Our starting design is a nanobody, modelled against TusB, a sulfurtransferase complex subunit from Nitrincola.

The target sequence: MTTLHTLNQAPSNVNLMQSCVGSLQPDDTLLLIEDGVYWLLNTHRAKLPAALKIKALRLDAQARGLTPLVSEVDLIEMDEFINLSVLHNKIVSWF

The starting nanobody: QVQLQESGGGLVQAGGSLRLSCAASGRTFRIYFAGWFRQAPGTEREFVAAIMPRDGNTYYADSVKGRFTISIDKAKNTVYLQMNSLKPEDTAVYYCAALAYEGENEMYAYWGQGTQVTVSS

Backbone model:
């Protein structure tokens, strides 16, 4: 069993991200939602482990104008979120 | 502790309709998403449709858009999949799935046992 972690706070809340990363196990995935999608900007992403499996909702990135600034492979639609939730079986929300 | 029970599957001719139901029972809980997946022999399980009960937003796989409609009766904790204009390629076991909170910040996926839908040409 692996865990899908969701996180909704911008990089101004460093402590929340630090707590989330500290709890990750191998093969866990981090999904950024709402303001959390700002973590994918290069300067913020560089502060996170390079091997971290990280995704973000396209809807939230689009709403914030981030789509041209982040890697396309990191953006997912809602149906892929549902697939990841099934794959991992357990979801923990960081807010 | 959440149990999901599907019903409504069966045999139908192409062009026909079926309505699947998924009733949730057990401990009272908040559902984040509820939906349907399907699996035909020799294939991977694939997403069909989902609904977010809090705001009513719905999501569909491209292969079923315009033909299938998902809905929920919150009072009965029951999710429905109305399947119209059925095609032989819709033949599969349909699984109800739900993501439900188990506390304040953890959710778990729950699965039904599956119901067979067979569409004859």
């Amino acid at each position: 069993m692996t865990t899908l972690h969701t996180l909704n706070q911008a990089p101004s809340n460093v402590n929340l991200m630090q707590s989330c990363v500290g709890s990750l196990q191998p093969d866990d995935t981090l999904l950024l939602i709402e303001d959390g999608v700002y973590w994918l900007l290069n300067t913020h992403r560089a502060k996170l482990p390079a091997a971290l499996k990280i995704k973000a909702l396209r809807l939230d990135a689009q709403a914030r104008g981030l789509t041209p600034l982040v890697s396309e492979v990191d953006l997912i639609e809602m149906d892929e979120f549902i697939n990841l939730s099934v794959l991992h079986n357990k979801i923990v929300s960081w807010f | 502790q959440v149990q999901l029970q599907e019903s409504g599957g069966g045999l139908v001719q192409a062009g026909g309709s079926l309505r699947l139901s998924c009733a949730a029972s057990g401990r009272t809980f908040r559902i984040y998403f509820a939906g349907w997946f399907r699996q035909a022999p020799g294939t991977e399980r694939e997403f069909v449709a989902a609904i977010m009960p809090r705001d009513g937003n719905t999501y569909y796989a491209d292969s079923v858009k315009g033909r299938f409609t998902i809905s929920i009766d919150k009072a009965k904790n029951t999710v429905y999949l109305q399947m119209n204009s059925l095609k032989p390629e819709d033949t599969a076991v349909y699984y109800c799935a739900a993501l439900a909170y188990e506390g304040e910040n953890e959710m778990y996926a729950y699965w039904g046992q599956g119901t067979q839908v067979t569409v004859s040409s």

We number each chain sequentially, without an antibody numbering scheme. All the structures and binding effects here are computed, and only experiments could confirm them.

The nanobody sits on two neighbouring features. One is a target helix running through Met78, Phe81, Ile82, Ser85 and Val86, covered mostly by aromatic side chains from CDR1, CDR2 and the framework. The other is the target stretch from Asn89 to Ser93, largely a strand. CDR3 lies alongside it, pairing backbone to backbone through Asn105, Met107 and Ala109, while its Glu106 forms a salt bridge with target Lys90.

Each mutant is compared with the baseline, the best design so far, which for now is this one.

## Mutant 1: F33G and M107Y

In CDR1, Phe33 rests on target Ile82. In CDR3, Met107 packs against target Ile91 and hydrogen-bonds to its backbone. This mutant scores far below the baseline, with no reliable pose. Glycine probably leaves a hole over the helix, but we cannot separate the two mutations here.

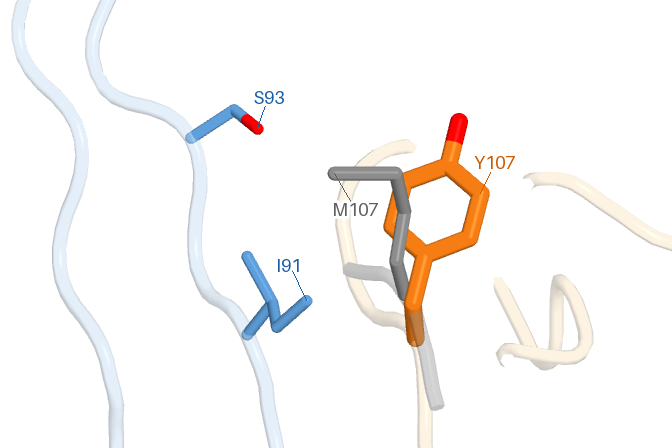
M107Y near target Ile91 and Ser93, with the old side chain gray, the new one orange and target residues blue. In every panel, a dashed line is a polar contact in that particular model; the text counts only contacts that most of the models share.

## Mutant 2: Y108E

Tyr108 in CDR3 lies against target Lys90. With glutamate there, the design scores far below the baseline, and its placement becomes uncertain. You might expect a salt bridge, but Lys90 already has the binder's Glu106. Losing the ring's packing may cost more than another charge offers.

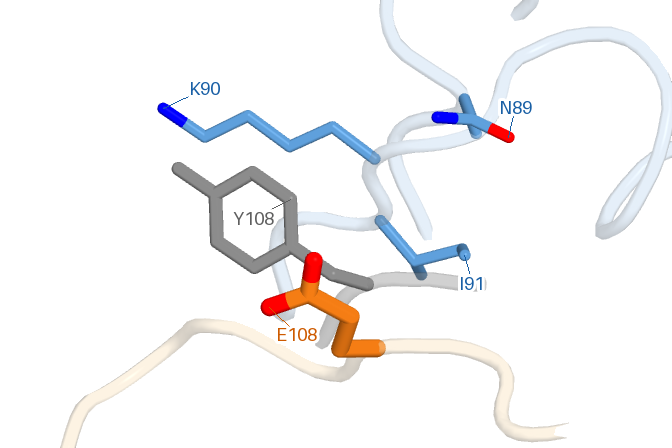
Y108E beside target Asn89, Lys90 and Ile91.

## Mutant 3: F33L and N105L

Binder Phe33 covers target Ile82, while Asn105 in CDR3 hydrogen-bonds to target Ser93 and touches Phe95. The pair scores far below the baseline and yields no convincing complex. Leucine lacks both the flat ring and the polar amide, and either loss could matter.

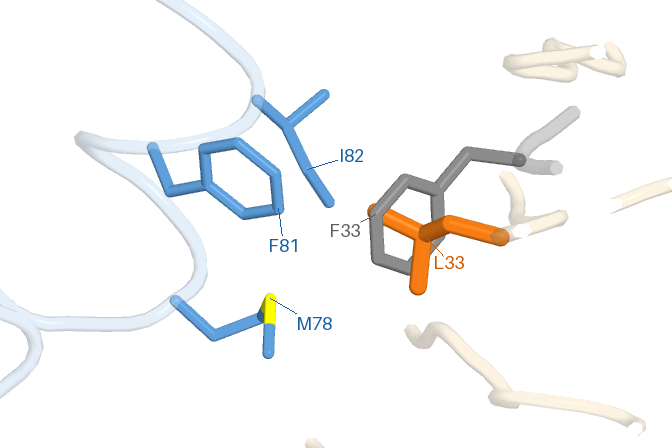
F33L near target Met78, Phe81 and Ile82.

## Mutant 4: A50P and Y59F

Both are in CDR2, where Ala50 only grazes target Ile82 and Tyr59 rests on Met78. The result scores below the baseline. Both new residues pack against Ile82, and Phe59 keeps Met78, so the contacts don't explain the drop. Proline may strain the binder's backbone.

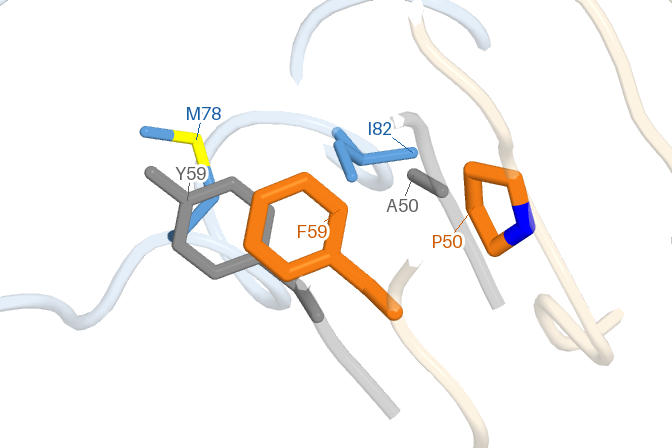
Y59F and A50P with target Met78 and Ile82.

## Mutant 5: F33A and N105S

These mutations shrink the binder's Phe33, on target Ile82, and Asn105, on target Ser93 and Phe95. The design scores far below the baseline, without a dependable pose. Serine stays polar but has less reach, and alanine offers little surface, so both sites may suffer.

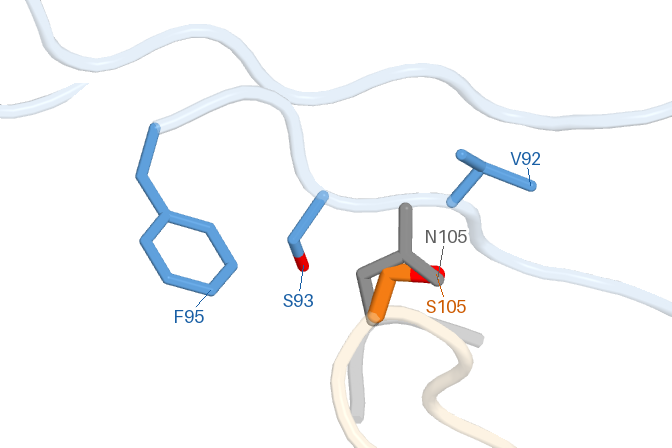
N105S near target Val92, Ser93 and Phe95.

## Mutant 6: F33V and Y59F

Binder Phe33 and Tyr59 meet the target helix at Ile82 and Met78, respectively. Again the mutant scores far below the baseline, with no trustworthy placement. Every replacement of Phe33 has gone this way, suggesting that its ring matters, though each came with a second mutation.

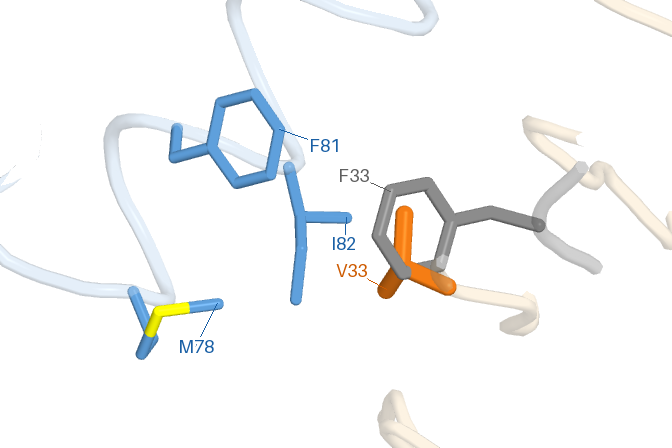
F33V facing target Met78, Phe81 and Ile82.

## Mutant 7: A109P

Ala109 in CDR3 touches target Asn89 and makes a backbone hydrogen bond with it. Proline scores above the baseline, and we carry it forward. The hydrogen bond is gone, as proline has no backbone NH, but the ring packs against target Val86. That hydrophobic contact, perhaps with a stiffer loop, seems to outweigh the loss.

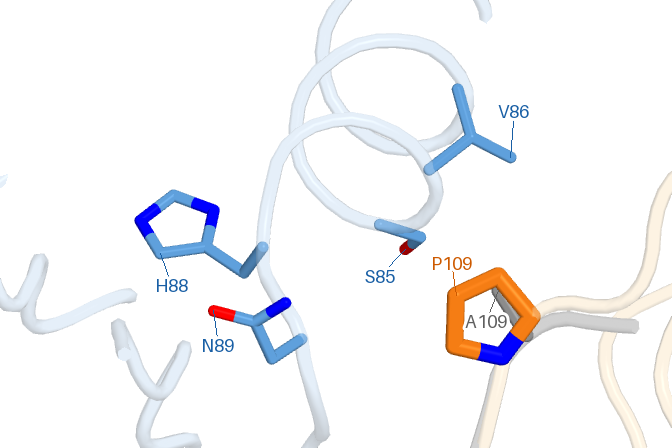
A109P among target Ser85, Val86, His88 and Asn89.

## Mutant 8: T28S

Thr28 in CDR1 has no consistent contact with the target. Serine scores about level with the baseline, so threonine stays. The new residue makes no lasting contact either, which probably explains the indifference. Elsewhere, binder Leu99 slips off target Ser85 at no evident cost.

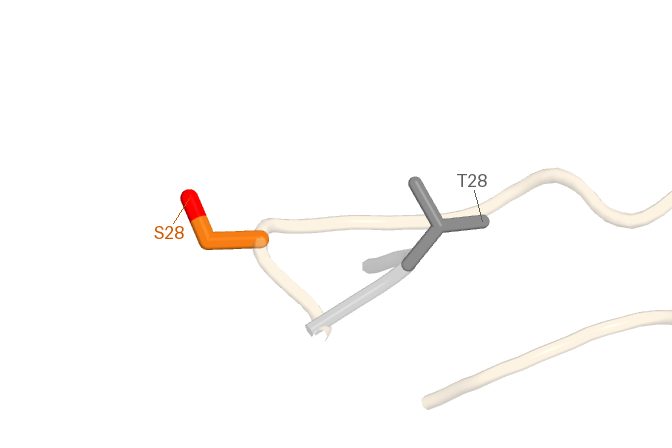
T28S, with the old binder laid onto the new pose and no target residue close enough to draw.

## Mutant 9: M107Y

Now we see this mutation alone, replacing the methionine that packs and pairs with target Ile91. It scores much the same as the baseline and is not kept. Tyrosine preserves both interactions. That points toward F33G as the trouble in the first mutant, although the baseline has since changed.

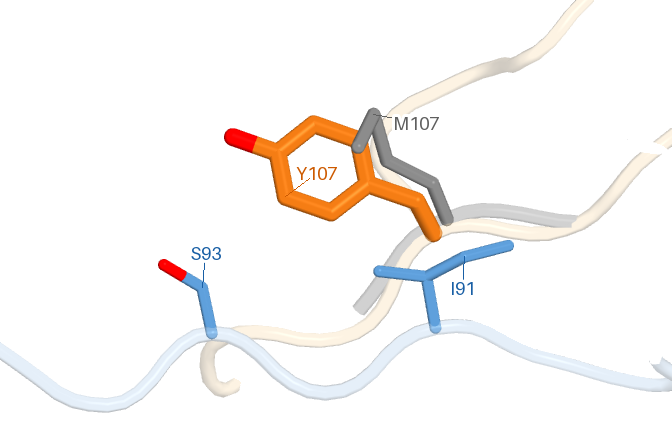
M107Y alongside target Ile91 and Ser93.

## Mutant 10: L99N

Leu99 in CDR3 packs between target Ser85 and Ile91. Asparagine scores far below the baseline. It hydrogen-bonds to Ser85 but gives up the packing, and CDR1 shifts: Tyr32 loses target Phe81, while Phe33 trades Ser85 for Phe81. One hydrogen bond apparently cannot pay for a polar group in this hydrophobic spot.

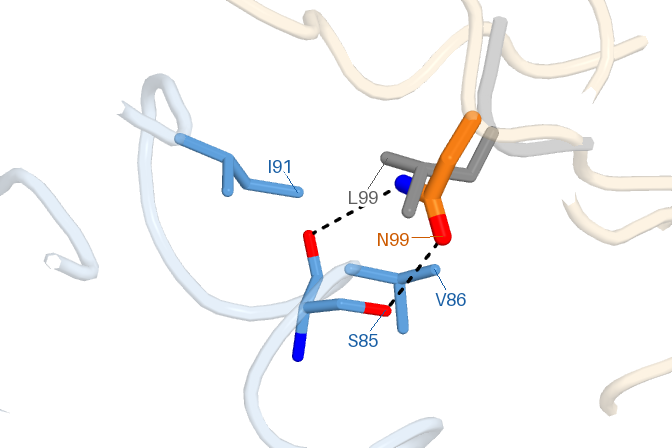
L99N with target Ser85, Val86 and Ile91.

## Mutant 11: Y108W

This enlarges the binder ring lying on target Lys90. The mutant scores below the baseline. Tryptophan keeps Lys90 and also reaches target Met1 and Asn89, so lost contacts are not the explanation. The bulkier ring may simply fit less comfortably.

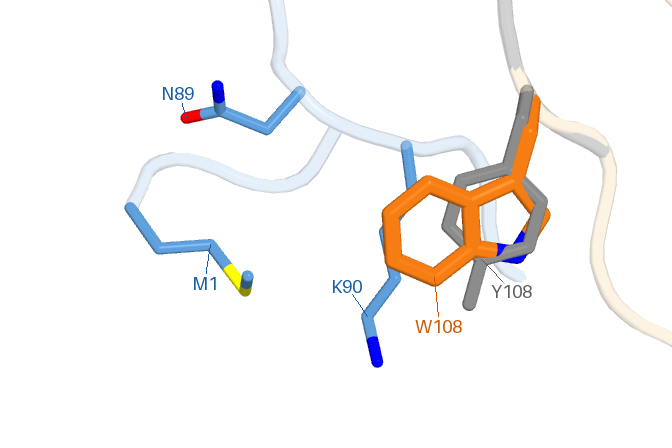
Y108W with target Met1, Asn89 and Lys90.

## Mutant 12: L99V

We return to binder Leu99, against target Ser85 and Ile91. Valine scores above the baseline and joins Pro109 in the new one. It keeps Ser85 and lets go of Ile91. The contacts alone don't account for the gain, but a compact hydrophobic side chain may let the surfaces settle together better.

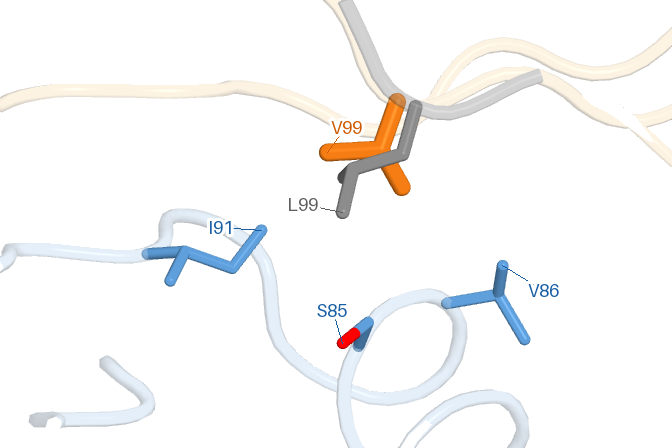
L99V near target Ser85, Val86 and Ile91.

## Mutant 13: V99S and P109D

Binder Val99 touches target Ser85, and Pro109 now rests on both Val86 and Asn89. Together these mutations score far below the baseline, leaving no credible pose. Each puts a polar group where a nonpolar one packed, a plausible cause, though we cannot divide the blame.

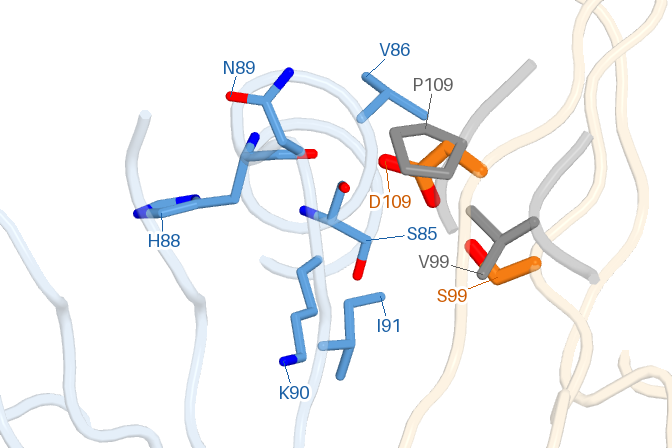
P109D and V99S along target Ser85, Val86, Asn89 and Ile91.

## Mutant 14: M107L and P109H

In CDR3, Met107 lies on target Ile91, and Pro109 on Val86 and Asn89. This combination scores far below the baseline, and the binder's position is unresolved. Since position 107 tolerates tyrosine, exchanging the compact proline for histidine is the likelier cause, but neither mutation is tested alone.

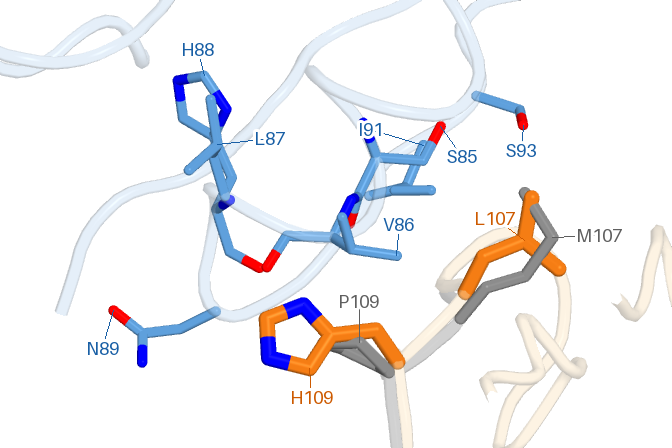
P109H and M107L near target Val86, Asn89, Ile91 and Ser93.

## Mutant 15: M107R

Here a charged residue replaces the methionine packed and paired with target Ile91. It scores on a par with the baseline, which stays unchanged. Arginine keeps both interactions and adds hydrogen bonds to target Thr6 and Ser93. Those may only repay the cost of taking its charged tip out of water.

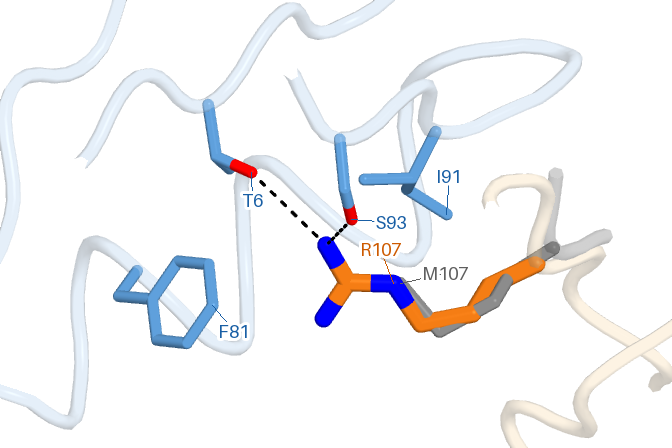
M107R with target Thr6, Phe81, Ile91 and Ser93.

## Mutant 16: M52F and M107R

Met52 in CDR2 touches only target Met78, and binder Met107 again starts on target Ile91. The pair scores above the baseline, and both mutations go forward. Phe52 spans target Met78, Phe81 and Ile82, although framework Phe37 loses a contact with Ile82. Arg107 bonds as before. Because arginine alone made little difference, the gain probably comes from the new ring covering more of the hydrophobic helix face.

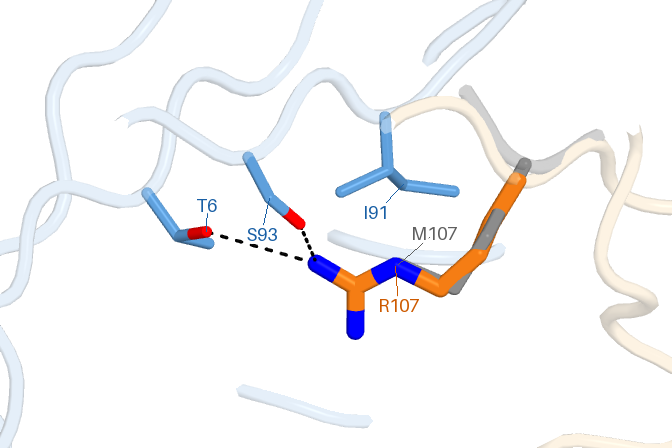
M107R beside target Thr6, Ile91 and Ser93.

## Mutant 17: A50S and Y59H

In this baseline, binder Ala50 packs on target Ile82, and Tyr59 on both Met78 and Ile82. The mutant scores below the baseline. Ser50 still touches Ile82, but His59 reaches only Met78. Smaller coverage and greater polarity probably suit this patch poorly, whichever mutation matters more.

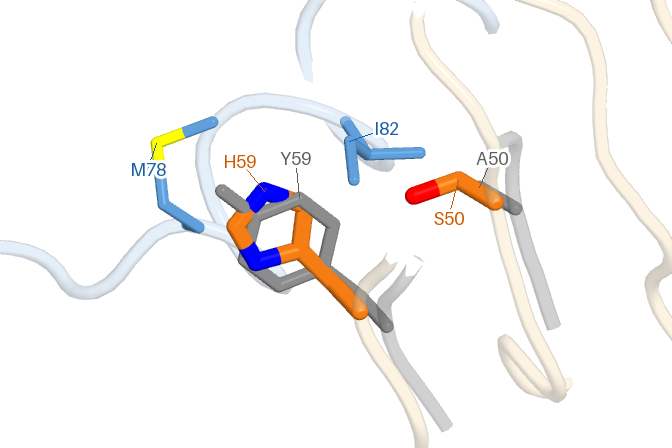
Y59H and A50S facing target Met78 and Ile82.

## Mutant 18: R107K and Y108R

Binder Arg107 engages target Thr6, Ile91 and Ser93, while Tyr108 lies on Lys90. This mutant scores roughly even with the baseline and is not adopted. Lys107 loses Thr6 but keeps the others. Arg108 still packs on Lys90 despite their like charges, suggesting that packing matters more here than charge pairing.

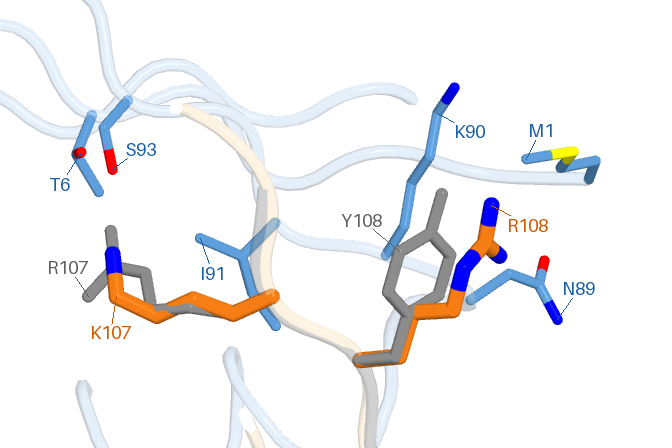
R107K and Y108R near target Thr6, Lys90, Ile91 and Ser93.

## What this target wants

The best design overall is mutant 16, carrying M52F, L99V, M107R and A109P. It scores far above the starting nanobody, and its interface is predicted with confidence.

Its sequence: QVQLQESGGGLVQAGGSLRLSCAASGRTFRIYFAGWFRQAPGTEREFVAAIFPRDGNTYYADSVKGRFTISIDKAKNTVYLQMNSLKPEDTAVYYCAAVAYEGENERYPYWGQGTQVTVSS

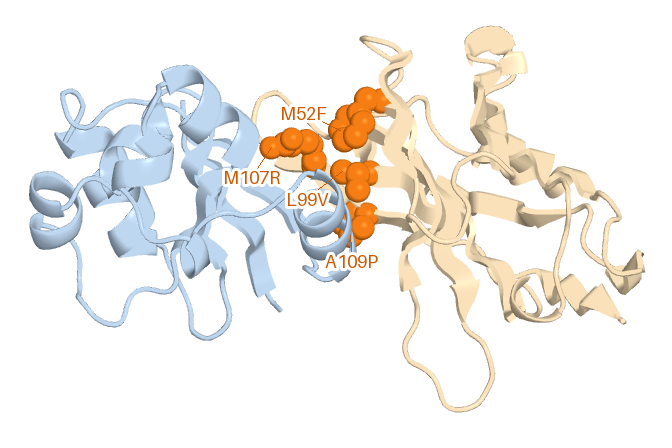
The final complex, with the target pale blue, the binder pale orange and side chains that differ from the start as orange spheres.

The predictions favor broad aromatic cover of the target helix. Binder Phe33, Phe47, Phe52 and Tyr59 gather around target Ile82, Tyr32 meets Phe81, and Phe37 and Trp111 meet Val86. Between the rings they favor compact nonpolar residues: alanine at binder position 50, valine at 99 against target Ser85, and proline at 109 against Val86.

Along the target strand, the favored designs keep backbone pairing through binder positions 105 and 107, and the salt bridge from Glu106 to target Lys90. Position 107 accepts methionine, tyrosine, arginine or lysine, each packing on target Ile91. Position 108 suits tyrosine, and arginine appears tolerated.

For predicted binding, avoid polar residues at binder position 99 and glutamate or tryptophan at 108. Be wary too of replacing Phe33, Ala50, Tyr59, Asn105 or Pro109, though that evidence comes from paired mutations. In these models, the target rewards well-fitted hydrophobic packing more than extra hydrogen bonds.